Student: The target is UBX domain protein 8, with this sequence: MFHLSSNFRLQRAVDWNSYLNIFIPQVVTVALRCPSGSIPRRRFFKSYSSQVLFDWMTKIGYHTSLYSLFTSFPRRPLEVEGGWSLQDIGITVDTVLNVEEKDPSN

The starting nanobody is: EVQLVESGGGLVQAGGSLRLSCAASGSFSDSYIVRWYRQAPGKQRELVASILSSGSTKYVDSVKGRFTISRDNAENTLYLQMNSLKPEDTAVYYCWDKRYSGTTREYWGQGTQVTVSS

Tutor: All the structures and outcomes here are computed predictions, and none has been tested by experiment.

Student: Numbering each chain sequentially, how does the binder edit S56N change binding?

Tutor: It sharply erodes predicted binding. In the binder's CDR2, S56 rests against target W84 and D88 and hydrogen bonds to the D88 backbone. Asparagine keeps that bond and reaches the backbone of target Q87, but loses W84, while binder Y32 loses target E79. The larger amide may fit poorly here. The starting design remains the running best.

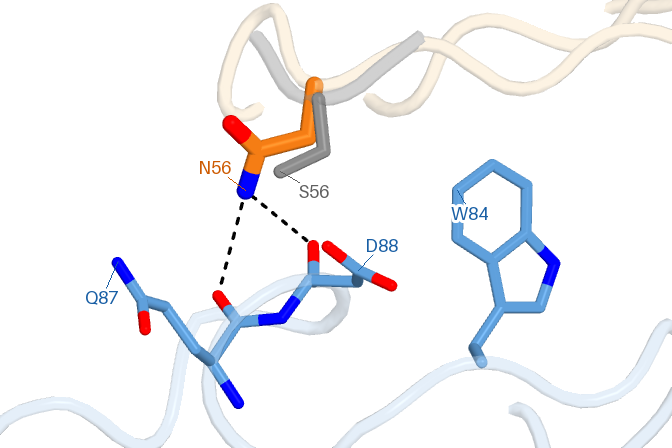
S56N beside target W84, Q87 and D88, with the old side chain in gray, the new one in orange and target residues in blue. In every panel, a dashed line is a polar contact in that particular model; some don't hold up in repeat predictions, and the text doesn't count them.

Student: Is binding preserved, improved or reduced after S50G+S54D?

Tutor: Greatly reduced, by prediction. Binder S50 had touched target W84, and binder S54 had bonded to the backbone of target D88. This candidate has no reliable placement, so its contacts are unknown. Glycine removes a side chain and aspartate could repel D88, but neither edit can be singled out.

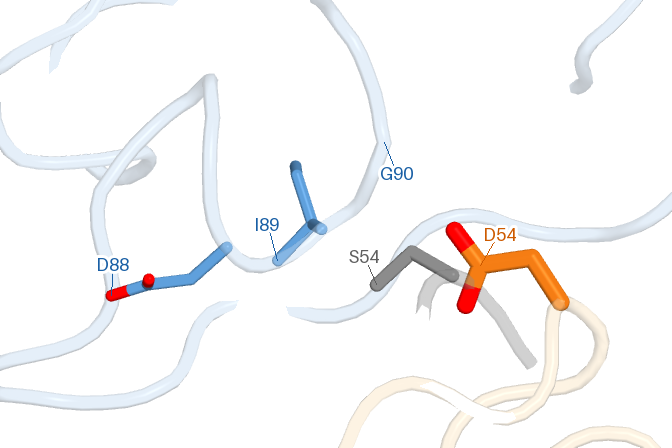
S54D with target D88, I89 and G90.

Student: Would ordering S54T give me a better binder than I have now?

Tutor: Yes, it is predicted to be better. Threonine keeps the hydrogen bond to the backbone of target D88 and adds packing against target I89. Nearby, binder L52 now touches D88, and binder S56 bonds to its side chain. The extra methyl group probably supplies hydrophobic contact while the hydroxyl keeps its role. S54T is carried forward in the running best.

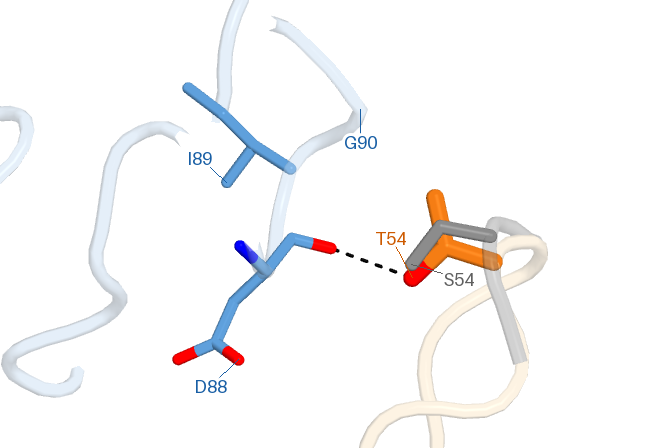
S54T with target D88, I89 and G90.

Student: Briefly, what does S50M+Y100Q do to binding?

Tutor: It weakens predicted binding considerably. Methionine at binder position 50 touches target W84, as serine did. In CDR3, binder Y100 had lain against target F70, R75, R76 and P77, and glutamine trades all that for a hydrogen bond to target D103. Losing the broad aromatic surface is a plausible cause, though methionine's bulk may also matter.

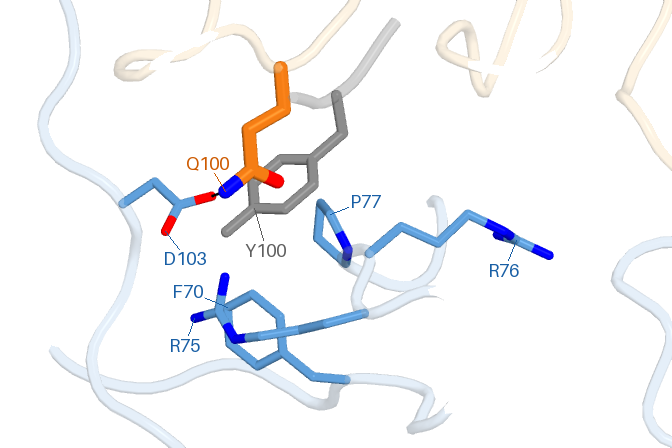
Y100Q with target F70, R75, R76, P77 and D103.

Student: Does S29L preserve, improve or reduce binding?

Tutor: Predicted binding is preserved. Neither serine nor leucine makes a lasting contact with the target from this CDR1 position, so the added hydrophobic surface apparently has no partner. The edit is not kept.

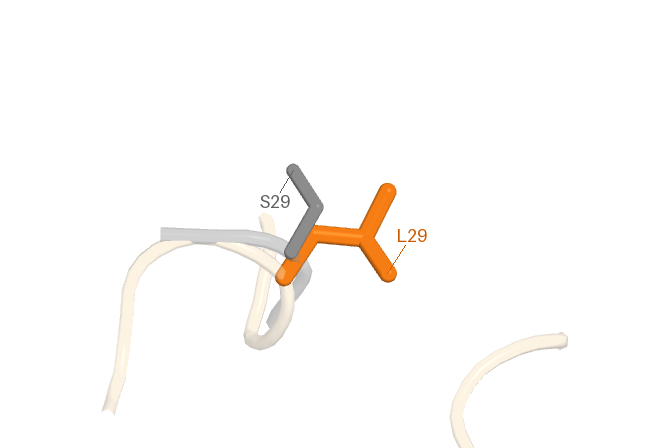
S29L, with no target residue close enough to be drawn.

Student: Would Y100D give me a better binder?

Tutor: No, a worse one is expected. Of the tyrosine's packing against target F70, R75, R76 and P77, aspartate retains only P77. It also puts a negative charge near target D103. Both lost packing and repulsion probably contribute.

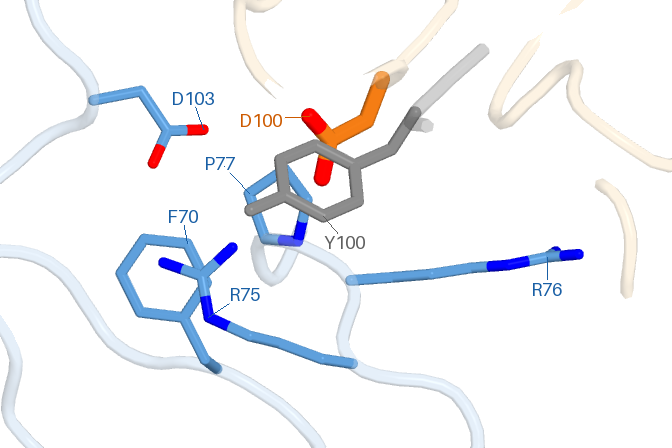
Y100D with target F70, R75, R76, P77 and D103.

Student: How does L52I+T104V affect binding?

Tutor: It lowers predicted binding. Isoleucine at binder position 52 meets target W84, D88 and I89, just as leucine did. In CDR3, binder T104 had grazed target P77 and N106, and valine grazes only P77. Binder K58 even gains a hydrogen bond to the backbone of target G82, and binder Y100 gains one to target D103. These contacts do not explain the decline.

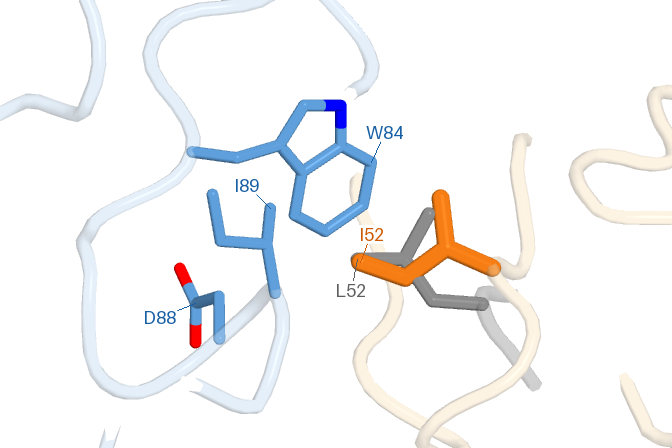
L52I with target W84, D88 and I89.

Student: Following L52T+T57G, is binding preserved, improved or reduced?

Tutor: Much reduced in the prediction. Threonine at binder position 52 still touches target W84 and D88 and adds a bond to the D88 backbone, but it no longer reaches target I89. Binder T54 also loses I89, and binder S56 loses W84. Binder position 57 only brushes W84 before and after. A polar bond seems a poor exchange for that packing, although glycine could also loosen CDR2.

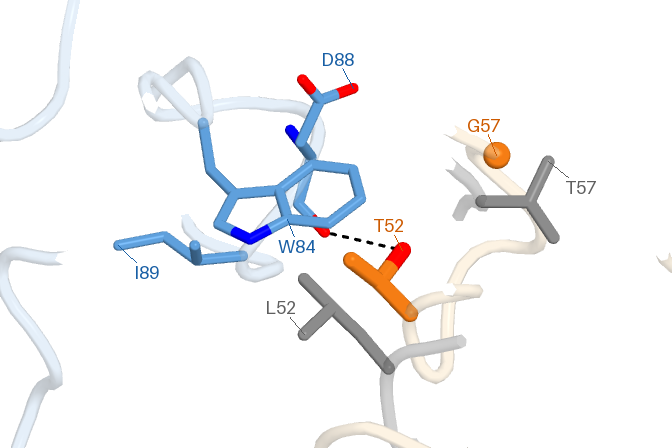
L52T+T57G with target W84, D88 and I89.

Student: If I order T103V, do I get a better binder?

Tutor: No, the prediction is for an equivalent one. Binder T103, in CDR3, only skims target S105 and N106, and valine has no persistent contact. There seems to be little to lose here, and the running best stays as it is.

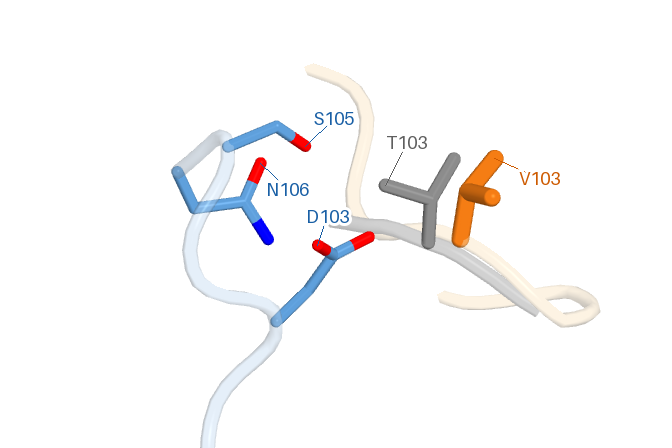
Binder edit T103V with target D103, S105 and N106.

Student: And how does T103N change binding?

Tutor: It leaves predicted binding about the same. Asparagine lightly touches target D103 and S105 in place of S105 and N106. With hydrophobic and polar replacements both tolerated, this binder position looks peripheral. The threonine stays.

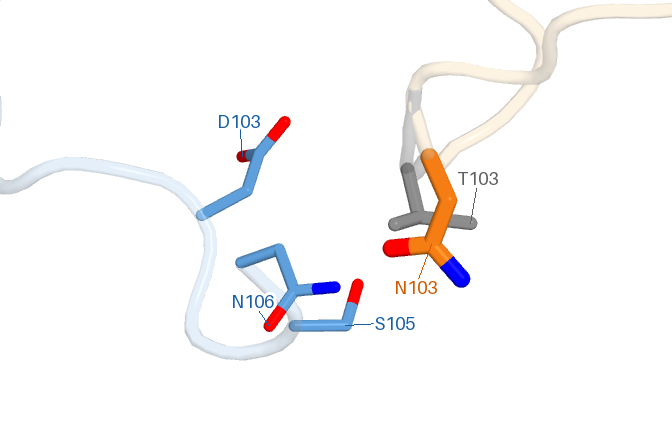
Binder edit T103N with target D103, S105 and N106.

Student: Is binding preserved, improved or reduced with Y32E+K98W?

Tutor: Predicted binding is strongly reduced. Binder Y32, in CDR1, had rested on target R76 and E79, while binder K98, in CDR3, had formed a salt bridge with E79. The new glutamate pairs with R76 and touches target P77. Tryptophan lies against P77 and E79, and binder I33 also gains contact with E79. That acid loses its positive partner, which may outweigh the gains, though the edits are not tested separately.

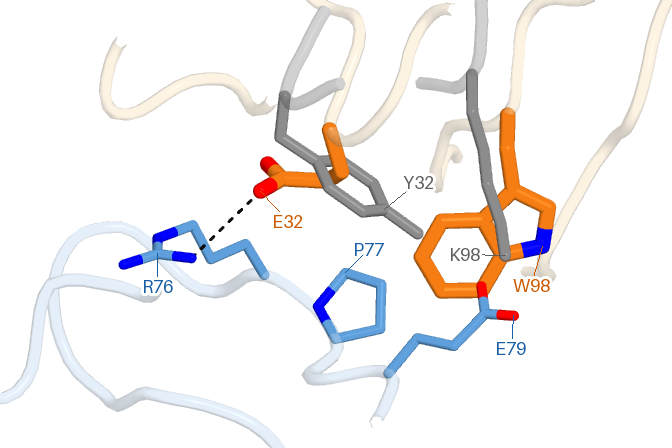
Y32E+K98W with target R76, P77 and E79.

Student: Would Y32D+K98M be a better binder to order?

Tutor: No, it is predicted to be far worse. The edits remove the ring that lay against target R76 and E79 and the charge that paired with E79. No dependable binding arrangement emerges to show new contacts. Methionine is roughly as long as lysine but neutral, which hints that charge matters, although the aspartate could be responsible too.

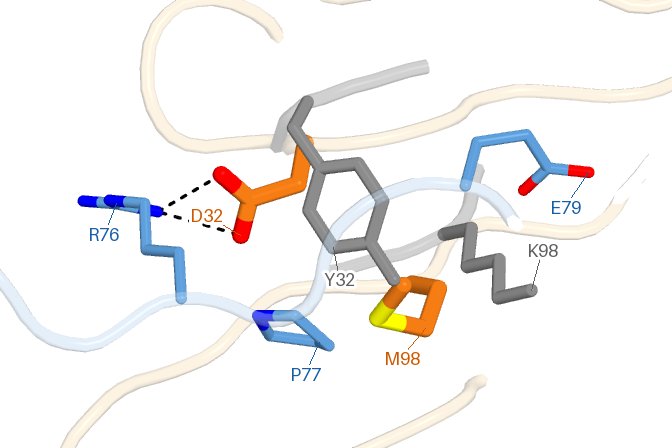
Y32D+K98M with target R76, P77 and E79.

Student: How does K58I+K98V change binding?

Tutor: It severely erodes predicted binding. Binder K58, in CDR2, had lain against target W84, and binder K98 had paired with target E79. The new complex is too uncertain to read. Replacing long, positive side chains with short, branched hydrophobic ones probably suits this acidic stretch poorly, but each edit's share is unknown.

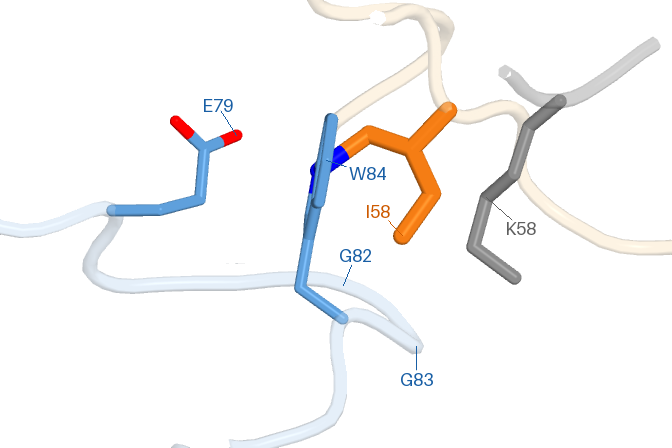
K58I with target E79, G82, G83 and W84.

Student: Does S56M leave binding preserved, improved or reduced?

Tutor: Reduced, as modelled. Methionine still contacts target W84 and D88 but gives up serine's hydrogen bond to D88. Binder K58 gains bonds to the backbone of target G82 and G83, evidently without making up the difference. Together with S56N, this suggests that the site prefers a small side chain with a hydroxyl.

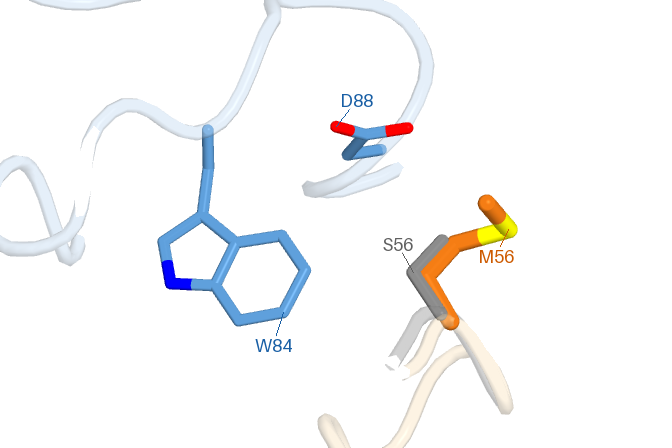
S56M with target W84 and D88.

Student: Would ordering K58Y improve on the running best?

Tutor: No, a much worse binder is expected. Tyrosine touches target W84 as lysine did, but binder S50 loses its contact with that tryptophan. The rigid ring may disturb the local fit, or lysine's charge may be missed. The small change in contacts does not fully explain so large a drop.

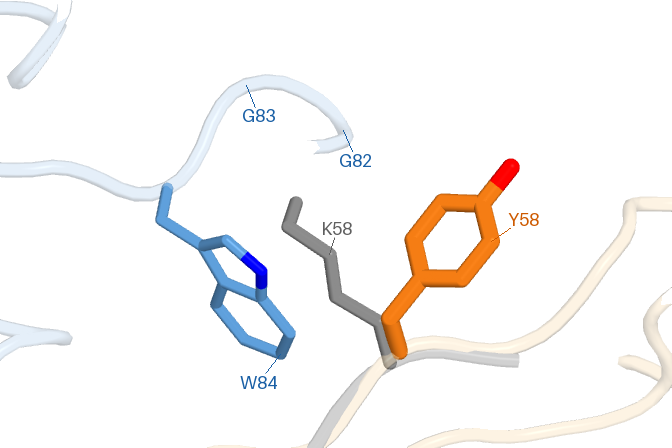
K58Y with target G82, G83 and W84.

Student: What happens to binding with L52V+S56I?

Tutor: Predicted binding falls steeply. Binder L52 had spanned target W84, D88 and I89, and binder S56 had touched W84 and bonded to D88. This candidate cannot be placed with confidence. Valine has less reach, and isoleucine adds bulk without a hydroxyl, so either could spoil the fit of CDR2.

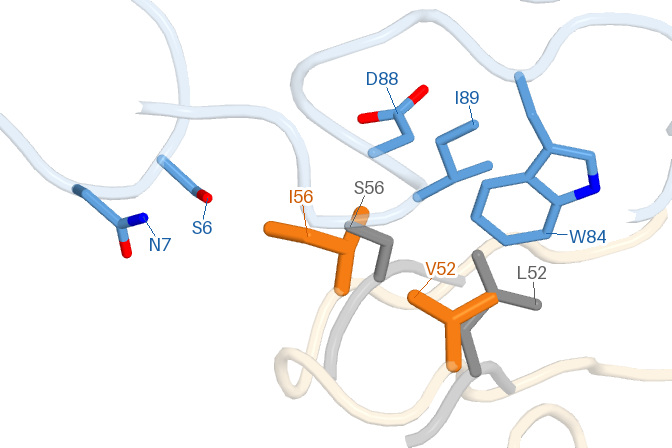
L52V+S56I with target S6, N7, W84, D88 and I89.

Student: Is binding preserved, improved or reduced following Y32F+K58L?

Tutor: The prediction is that it is reduced. Phenylalanine keeps the tyrosine's contacts with target R76 and E79, while leucine keeps target W84 and adds target G82. Packing therefore offers no clear explanation. Loss of the positive charge at binder position 58 would fit the other edits there, but the missing tyrosine hydroxyl cannot be excluded.

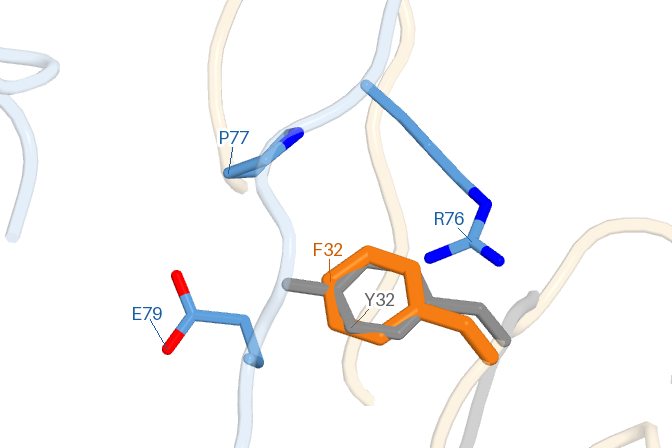
Y32F with target R76, P77 and E79.

Student: Would Y32L+K98R give me a better binder than I have now?

Tutor: Yes, a better one by prediction. Arginine keeps the salt bridge to target E79 and also pairs with target E81. Leucine sits against target R76 and P77, where tyrosine met R76 and E79. Binder S31 gains a backbone hydrogen bond to R76, and binder Y100 leaves target F70 while gaining packing and a hydrogen bond with target D103. Arginine's broad charged group plausibly suits the neighboring acids, but the credit belongs to the pair. Both edits join the running best.

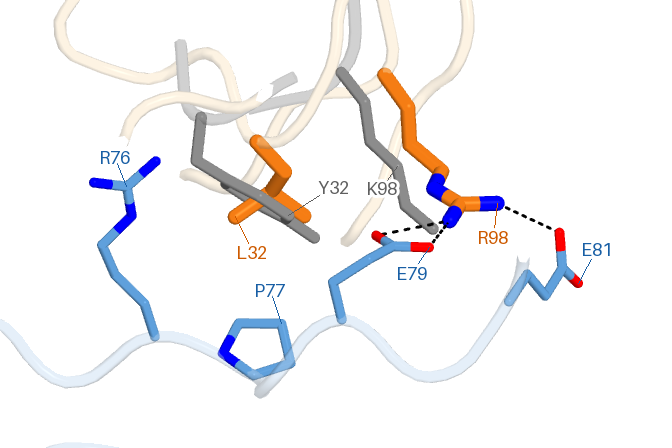
Y32L+K98R with target R76, P77, E79 and E81.

Student: Which candidate is best overall?

Tutor: The one carrying Y32L+S54T+K98R, which has a confidently modelled interface and is predicted to bind far better than the starting design. Its sequence is: EVQLVESGGGLVQAGGSLRLSCAASGSFSDSLIVRWYRQAPGKQRELVASILSTGSTKYVDSVKGRFTISRDNAENTLYLQMNSLKPEDTAVYYCWDRRYSGTTREYWGQGTQVTVSS

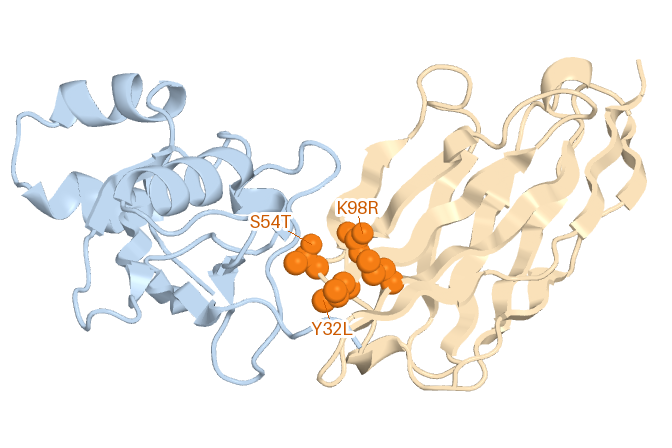
The whole final complex, with the target in pale blue, the binder in pale orange and the side chains of Y32L+S54T+K98R as orange spheres.

Student: What does this target want from a binder?

Tutor: The predictions favor a close fit between CDR2 and target W84, D88 and I89. On the binder, that means leucine at 52 to span the patch, threonine at 54 to combine a backbone hydrogen bond with packing on I89, and a small serine at 56 to bond with D88. Binder S50 and K58 are best left against W84.

At target E79 and E81, they favor a positive side chain at binder position 98, especially arginine accompanied by leucine at 32, which covers target R76 and P77. They also favor tyrosine at binder position 100, which packs there too and hydrogen bonds to target R75 and D103.

The predictions argue against enlarging binder S56, replacing K58 or putting an acid at 100. Candidates that change L52, remove the charge at 98 or put acids at 32 or 54 also fare poorly, although that evidence comes only from combined edits. Binder positions 29 and 103 tolerate the edits tried, but show no predicted gain.